User: The target is a PaaI family thioesterase from Bacteroidota: MQWLDPVLVKATEGQLTFAYTIRPEMTNPIGTLHGGVTAAIIDDAIGATMFSLGEPHFYTTLNNVIDYFAPAWPGQEVLAITSLIKRGRQIVHAQCEIRERNENKLLARGISNLMRTDRKKEINT

The starting nanobody, numbered sequentially along its chain, is: EVQLVESGGGLVQAGGSLRLSCVASGIDISSHQVAWYRQPPGNERDWVATIKRSRIVYADSVKGRFTVSRDNAKNTLYLQMNSLEPEDTATYYCWDLDTNIWGQGTLVTVSS

A model of the two together, with the target as the first chain:
């Protein structure tokens, strides 16, 4: 979370948008945003979206499937836009798009399934 | 132990002002990303504003009317709400994104 340095910049029902600044240490050898960092951004943004719901149970990620479409460069800001596609009682199906902020170009997309665990948060008592 | 405690809510007439406080313990609020959210009656939580270091971002619905500030010596985040409208009626929460801790909320009611 902290290393990625996310900023929540927009939220609507079931959709959060986080901004990330691409730093030189986030790059692969050819100088573009590392695919592993993109995967971490997607996982981080979806996790934060789950926490933002105020749900009493913790969720665990079952999978992340990521398609990469275009590169990003140091100095650019990218947006991670999450959507909760289906909120079942046990399984949540989520999506996260990664877009370049200035031109809104789609850079990557992740699809994730998360499972509710028996563990509960201790809140509001 | 991380705790966030909101206060300053109450009943106010439309067009009025309120200042909310979020007092943090167990963290240094100046080094964390903290957001204000609100939950209108019968609705899901809506994002209001986020502060991280010196960067502050506002939801379009509150931009120009609400101001976030931070007093690092008191480990406290403020939300100054001006030109309040009935649609601003909600329970207001602060959320520390780095620890995923929410406060208990403070109720703001804006009457017409």
């Amino acid at each position: 979370m902290q290393w990625l340095d996310p900023v929540l910049v927009k939220a609507t029902e079931g959709q959060l948008t986080f901004a990330y600044t691409i730093r030189p240490e986030m790059t692969n050898p050819i100088g573009t945003l590392h695919g592993g960092v993109t995967a971490a951004i997607i996982d981080d943004a979806i996790g934060a979206t789950m926490f933002s719901l105020g749900e009493p149970h913790f969720y665990t990620t079952l999978n992340n499937v990521i398609d990469y479409f275009a590169p990003a460069w140091p100095g650019q800001e990218v947006l991670a836009i999450t959507s909760l596609i289906k909120r079942g009682r046990q399984i949540v199906h989520a999506q996260c798009e990664i877009r370049e902020r200035n031109e809104n170009k789609l850079l990557a997309r992740g699809i994730s399934n998360l499972m509710r665990t028996d563990r509960k948060k201790e809140i509001n008592t | 132990e991380v705790q966030l405690v909101e206060s300053g809510g109450g009943l106010v007439q439309a067009g009025g002002s309120l200042r909310l406080s979020c007092v943090a313990s167990g963290i240094d609020i100046s080094s964390h990303q903290v957001a204000w959210y609100r939950q209108p009656p019968g609705n899901e939580r809506d994002w209001v504003a986020t502060i991280k270091r010196s960067r502050i971002v506002y939801a379009d619905s509150v931009k120009g009317r609400f101001t976030v500030s931070r007093d690092n010596a008191k480990n406290t985040l403020y939300l100054q709400m001006n030109s309040l409208e009935p649609e601003d009626t909600a329970t207001y929460y602060c959320w520390d994104l780095d620890t995923n801790i929410w406060g208990q909320g403070t109720l703001v009611t804006v009457s017409s």

Advisor: All structures and outcomes here are a model's predictions, plausible but untested by experiment.

User: What do T50R in the binder's CDR2 and W95I in its CDR3 do?

Advisor: They are predicted to diminish binding, so the starting design remains the parent, the best so far. Binder W95 rests against S52 on a target helix, and T50 grazes target L8. The variant cannot be placed reliably. Losing the broad aromatic ring or crowding in an arginine could be responsible.

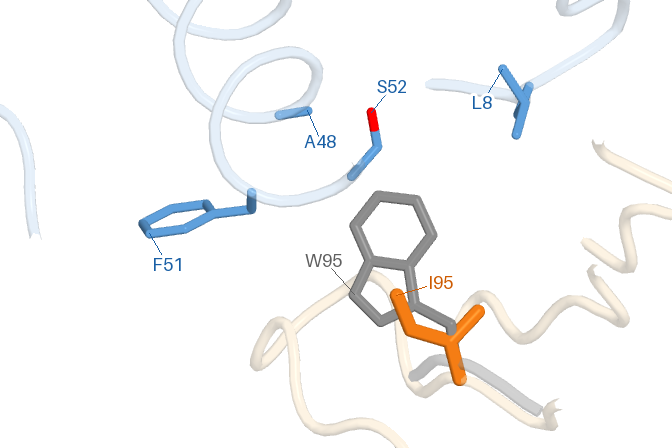
W95I on the parent's pose near target F51 and S52, with the old side chain gray, the new one orange and target residues blue. Only one of the repeated predictions is pictured each time, with dashes for its possible hydrogen bonds; only those that persist from model to model count as bonds in the text.

User: What about S30E in CDR1 with L97M in CDR3?

Advisor: This step is expected to help, and both substitutions are kept. Binder L97 only brushes target strand residues L8 and F18, whereas the flexible methionine settles against L8. Position 30 makes no lasting contact either way. Binder E44 also no longer sits near target E13, which may ease repulsion.

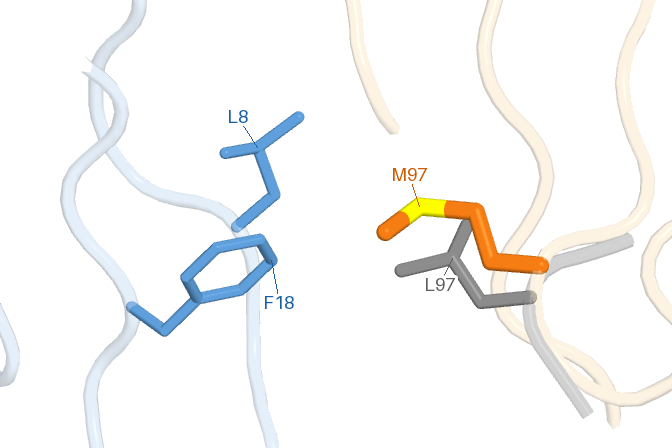
L97M beside target L8 and F18.

User: And Q33F in CDR1 with T99D in CDR3?

Advisor: By the model, this variant is far less likely to bind, and it is dropped. Binder Q33 hydrogen-bonds to the target backbone at P6 and L8 and lies against V7, while T99 has no regular partner. No dependable pose emerges, perhaps because a phenylalanine ring cannot make those bonds.

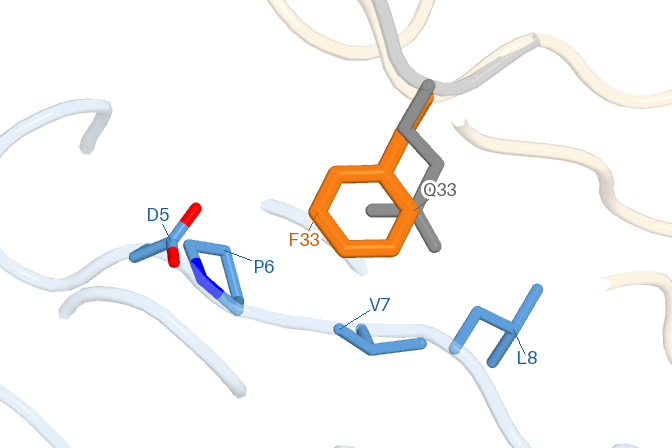
Q33F on the parent's pose, near target P6, V7 and L8.

User: How do Q33L, R55Y, T99Y and N100T fare?

Advisor: They are expected to hurt badly, so the parent stays. In CDR2, R55 touches target V7 and forms a salt bridge with target E77, while binder N100 leans on target F51. The variant's placement is uncertain. Leucine also lacks the amide of Q33, but four substitutions share the blame.

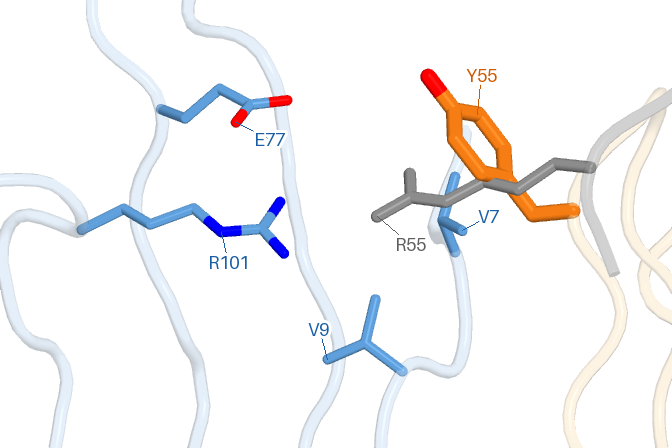
R55Y among target V7, E77 and R101.

User: Suppose the step is V57M, D98E and I101T?

Advisor: Predicted binding is much weaker, and none is kept. In the parent, CDR2 residue V57 sits against target V9, D98 skims target Q2, and I101 has no consistent contact. Without a trustworthy pose for the variant, these contacts leave the large drop unexplained.

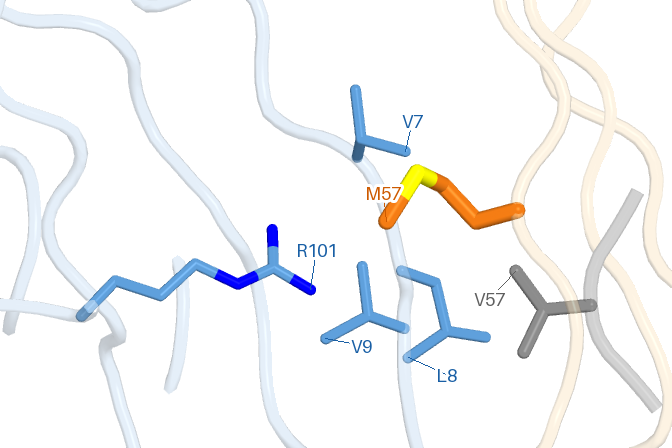
V57M near target V7, L8 and V9.

User: What happens with two leucines in CDR3, T99L and N100L?

Advisor: The pair is predicted to diminish binding sharply and is discarded. Of the original residues, only N100 engages the target, at F51. Leucine might seem a natural partner for that ring, but the model finds no convincing pose, suggesting that hydrophobicity alone is not enough here.

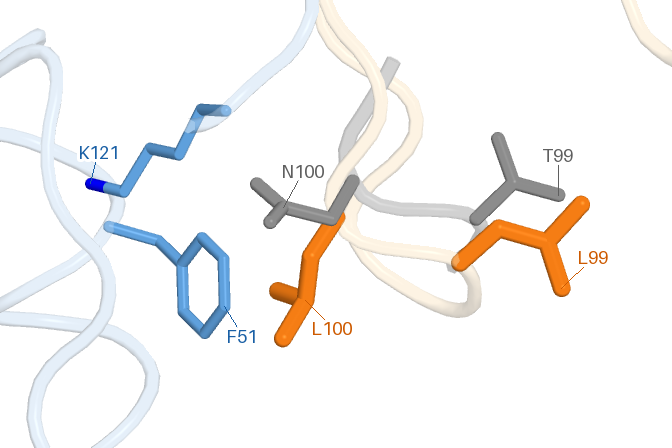
N100L and T99L with target F51 and K121.

User: And K52Y with R55E, both in CDR2?

Advisor: This design is predicted to bind far more weakly, leaving the parent in place. Binder K52 forms a salt bridge with D5 in a target loop and hydrogen-bonds to the backbone of neighboring P6. Binder R55 pairs with target E77. The variant has no clear pose, and removing both positive charges at once may be why.

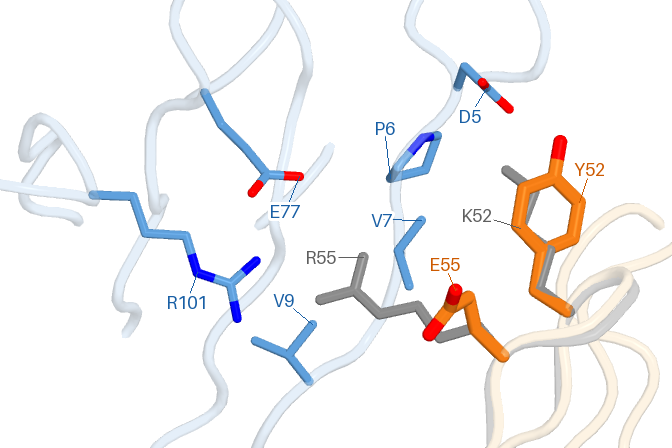
K52Y and R55E on the parent's pose, near target D5, P6, E77 and R101.

User: What do Q33W, R55F and N100D do together?

Advisor: They are expected to hurt greatly and are set aside. The new contacts cannot be read with confidence. Bulky tryptophan probably cannot reproduce the two bonds from binder Q33 to the target backbone, and F55 has no charge to offer target E77. The part played by N100D cannot be separated out.

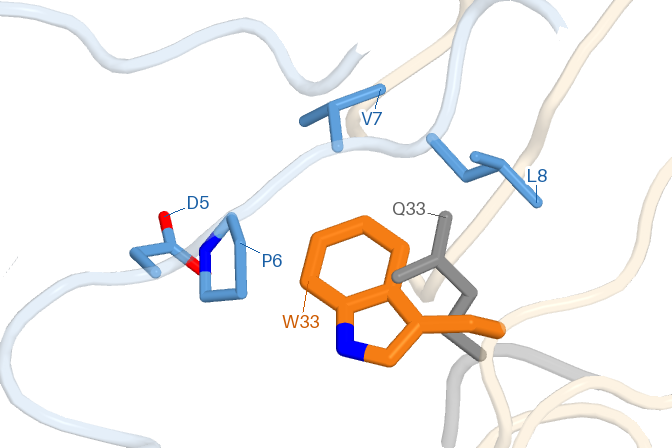
Q33W beside target P6, V7 and L8.

User: What is the effect of Q33N, K52Q and D98E?

Advisor: The variant is predicted to bind much more weakly, so the parent is retained. The model cannot settle on a pose for it. Binder N33 keeps an amide but may be too short to reach the target backbone at P6 and L8, and neutral Q52 cannot form the salt bridge with target D5. Binder D98 only grazes target Q2 in the parent, so the role of D98E is unclear.

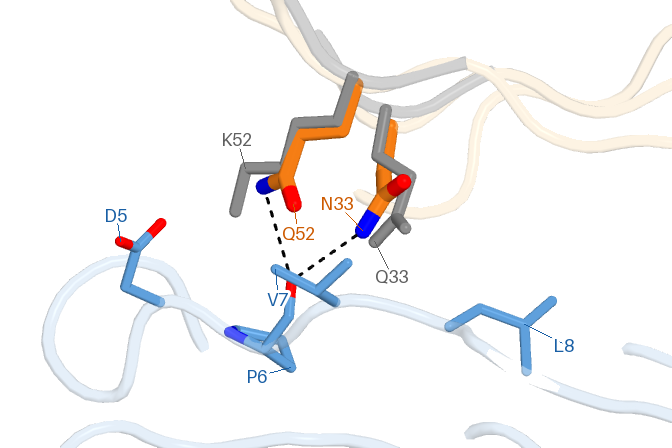
K52Q and Q33N with target D5, P6, V7 and L8.

User: How about R53K, V57Y and N100D?

Advisor: These are predicted to boost binding, giving a new parent. Binder Y57 spans target V7 and V9, where valine reaches only V9. Binder D100 stays against target F51 and adds a salt bridge to target K121. Position 53 remains unengaged. Elsewhere, binder T50 gains a hydrogen bond to the target's L8 backbone, and R55 leaves target V7. Both the wider ring and the charge pair plausibly contribute.

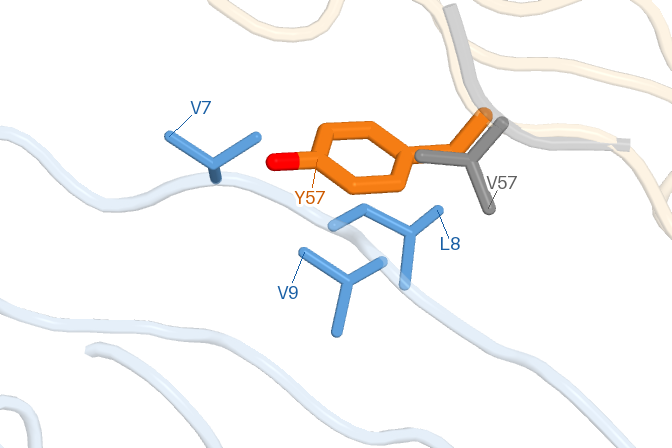
V57Y alongside target V7, L8 and V9.

User: What follows from I29L, H32N, M97L and D100N?

Advisor: The model makes this variant less likely to bind, so it is not kept. Binder N100 loses the salt bridge to target K121, and L97 returns to glancing contact with target L8 and F18. CDR1 positions 29 and 32 hold no contact before or after, so the two reversions are the likelier cause.

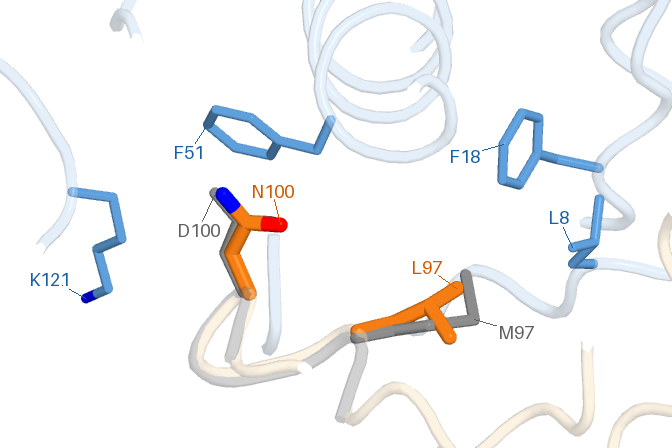
D100N and M97L with target L8, F18, F51 and K121.

User: And H32S with D98M?

Advisor: A large loss of binding is predicted, and the parent stands. Neither H32 nor D98 steadily touches the target in this parent, and the variant cannot be positioned reliably, so the contacts offer no explanation.

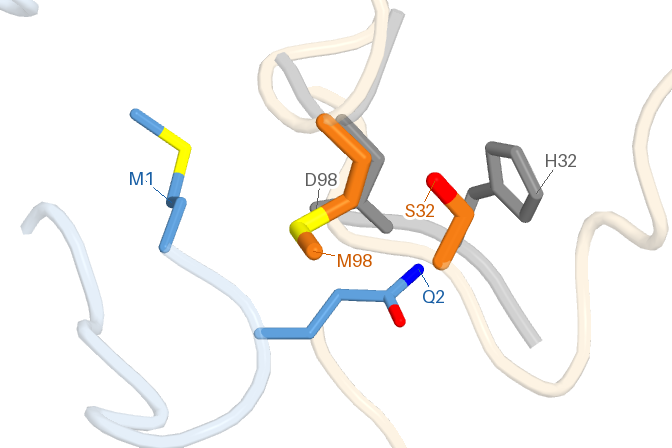
D98M and H32S with target M1 and Q2.

User: What if D98M comes with S31T and V34L in CDR1?

Advisor: This is also expected to hurt severely and is dropped. None of the three replaced residues has a stable target partner, and the new pose is unresolved. A change in loop shape is possible, but that is a guess.

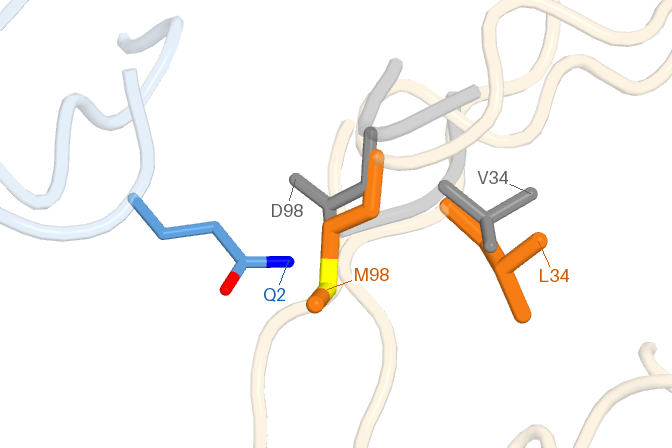
D98M and V34L with target Q2.

User: And S31T, H32S and D98M combined?

Advisor: They are predicted to diminish binding, so the parent is unchanged. Binder M98 now lies against target M1 and Q2, while positions 31 and 32 stay unengaged. However, binder M97 trades target L8 for F18, and framework residue E44 loses its salt bridge to target R87. Those losses may outweigh the gains.

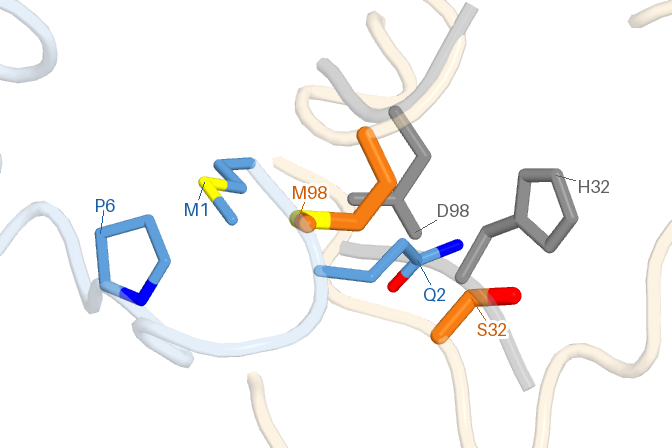
D98M and H32S with target M1, Q2 and P6.

User: What about R55V, Y57G, D100N and I101V?

Advisor: Binding becomes far less likely, by the model, and all four are rejected. No credible pose is found. Glycine removes the ring covering target V7 and V9, and the binder charges paired with target E77 and K121 vanish too, which together probably costs too much.

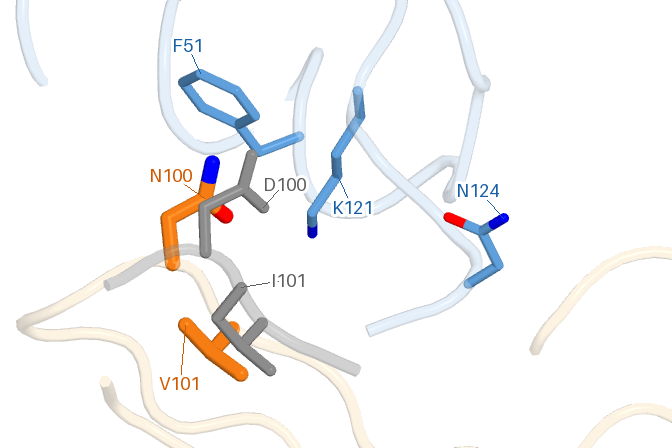
D100N and I101V with target F51, K121 and N124.

User: How do T50N and Y57H fare in CDR2?

Advisor: This variant is predicted to bind more tightly and becomes the parent. Like threonine, binder N50 touches target L8 and hydrogen-bonds to its backbone. Binder H57 keeps target V9 and adds its own bond to the L8 backbone, while the contact with target V7 passes to binder R55. A better polar fit along the strand, from either substitution, may explain the gain.

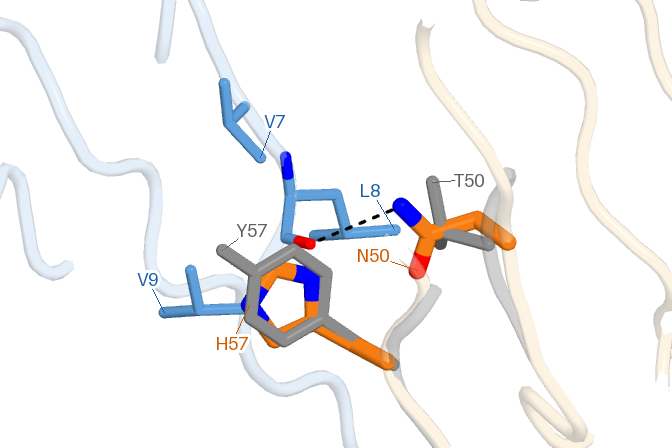
Y57H and T50N along target V7, L8 and V9.

User: What does H57Y do alongside T99N?

Advisor: Predicted binding is about the same, so the parent stays. Binder Y57 retains target V9 but lacks the bond to L8, and framework residue W47 slips off target V9. Position 99 still has no partner. The histidine's bond therefore seems dispensable.

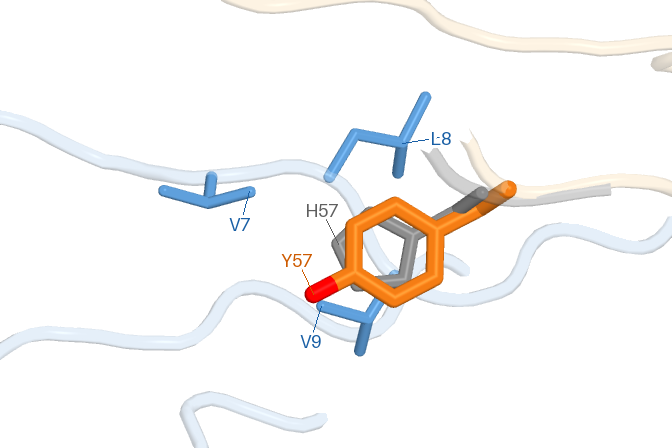
H57Y near target V7, L8 and V9.

User: And H57Y with D98M?

Advisor: The pair is expected to make little difference and is not adopted. Binder Y57 swaps the backbone bond for contact with target V7, which binder K52 also reaches, and M98 sits more fully on target Q2 than aspartate does. Binder W47 and M97 both lose target L8, so gains and losses appear to cancel.

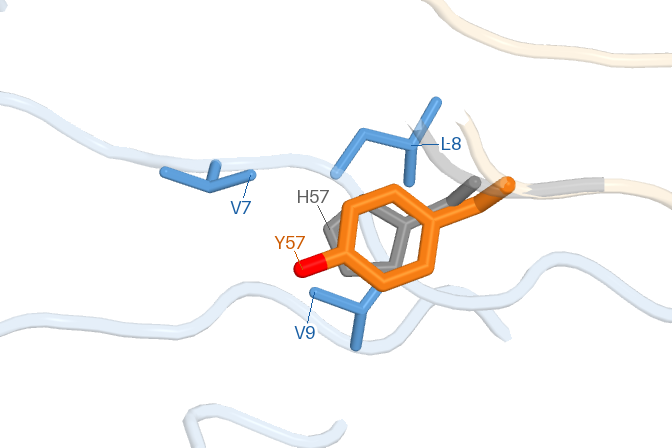
H57Y beside target V7, L8 and V9.

User: What about H32S, R55E, H57Y and D98M?

Advisor: This step is predicted to boost binding, and all four are kept. Binder Y57 covers target V7 and V9 without the backbone bond, and M98 meets target M1 and Q2. Binder K52 gains a bond to the target's D5 backbone and M97 reaches target P6, though M97 and W47 lose target L8.

Only H32S and R55E distinguish this from the previous variant. Binder S32 has no steady contact. E55 merely skims target V7 and gives up the bridge to target E77, but it also removes a positive charge near target R101. That relief may help, although neither substitution is isolated.

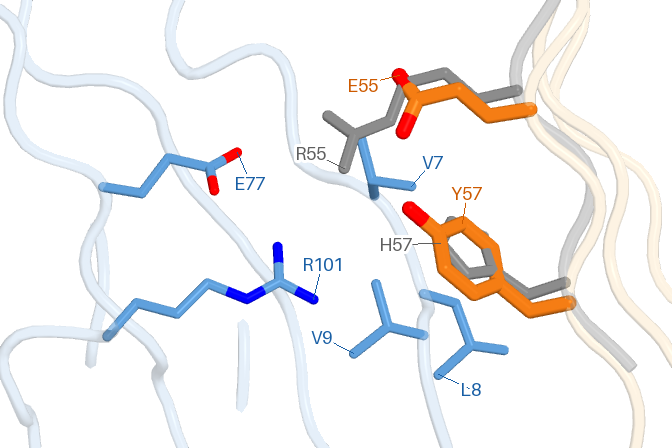
H57Y and R55E with target V7, V9, E77 and R101.

User: Which design comes out best?

Advisor: The one from that step is predicted to bind far more tightly than the start, with moderate confidence in its interface. It carries S30E, H32S, T50N, R53K, R55E, V57Y, L97M, D98M and N100D: EVQLVESGGGLVQAGGSLRLSCVASGIDIESSQVAWYRQPPGNERDWVANIKKSEIYYADSVKGRFTVSRDNAKNTLYLQMNSLEPEDTATYYCWDMMTDIWGQGTLVTVSS

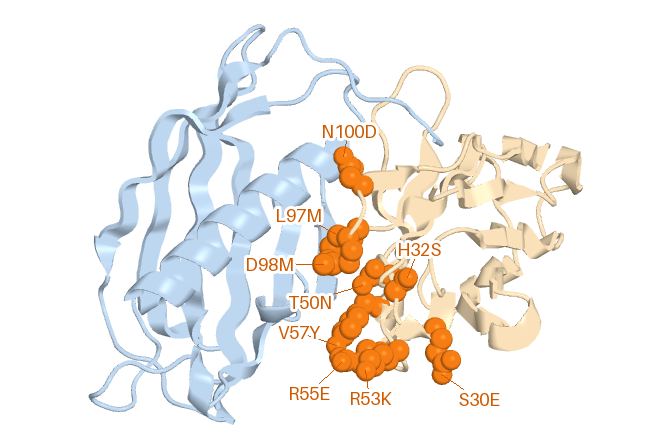
The whole complex, with the target pale blue, the binder pale orange and side chains that differ from the start as orange spheres.

User: What does this target want from a binder?

Advisor: The predictions favor hydrogen bonds to the target backbone at D5, P6 and L8, supplied by binder Q33, N50 and K52, with the lysine also pairing with the charge of D5. They favor rings over the adjoining strand: tyrosine or histidine at binder position 57 against target V9, and binder W47 across target V9 to A11.

In CDR3, they favor aromatic W95 on target F51 and S52, a small acid at 100 near target K121, and flexible methionine at 97. Methionine at 98 reaches the target's N-terminus, but like S32 and E55 it appears in both gains and losses, so its value seems to depend on the surrounding sequence.

They argue against replacing binder Q33 or K52, shrinking W95, stripping the side chain from 57, or putting leucines at 99 and 100. Every step combines substitutions, so each of these preferences is an inference.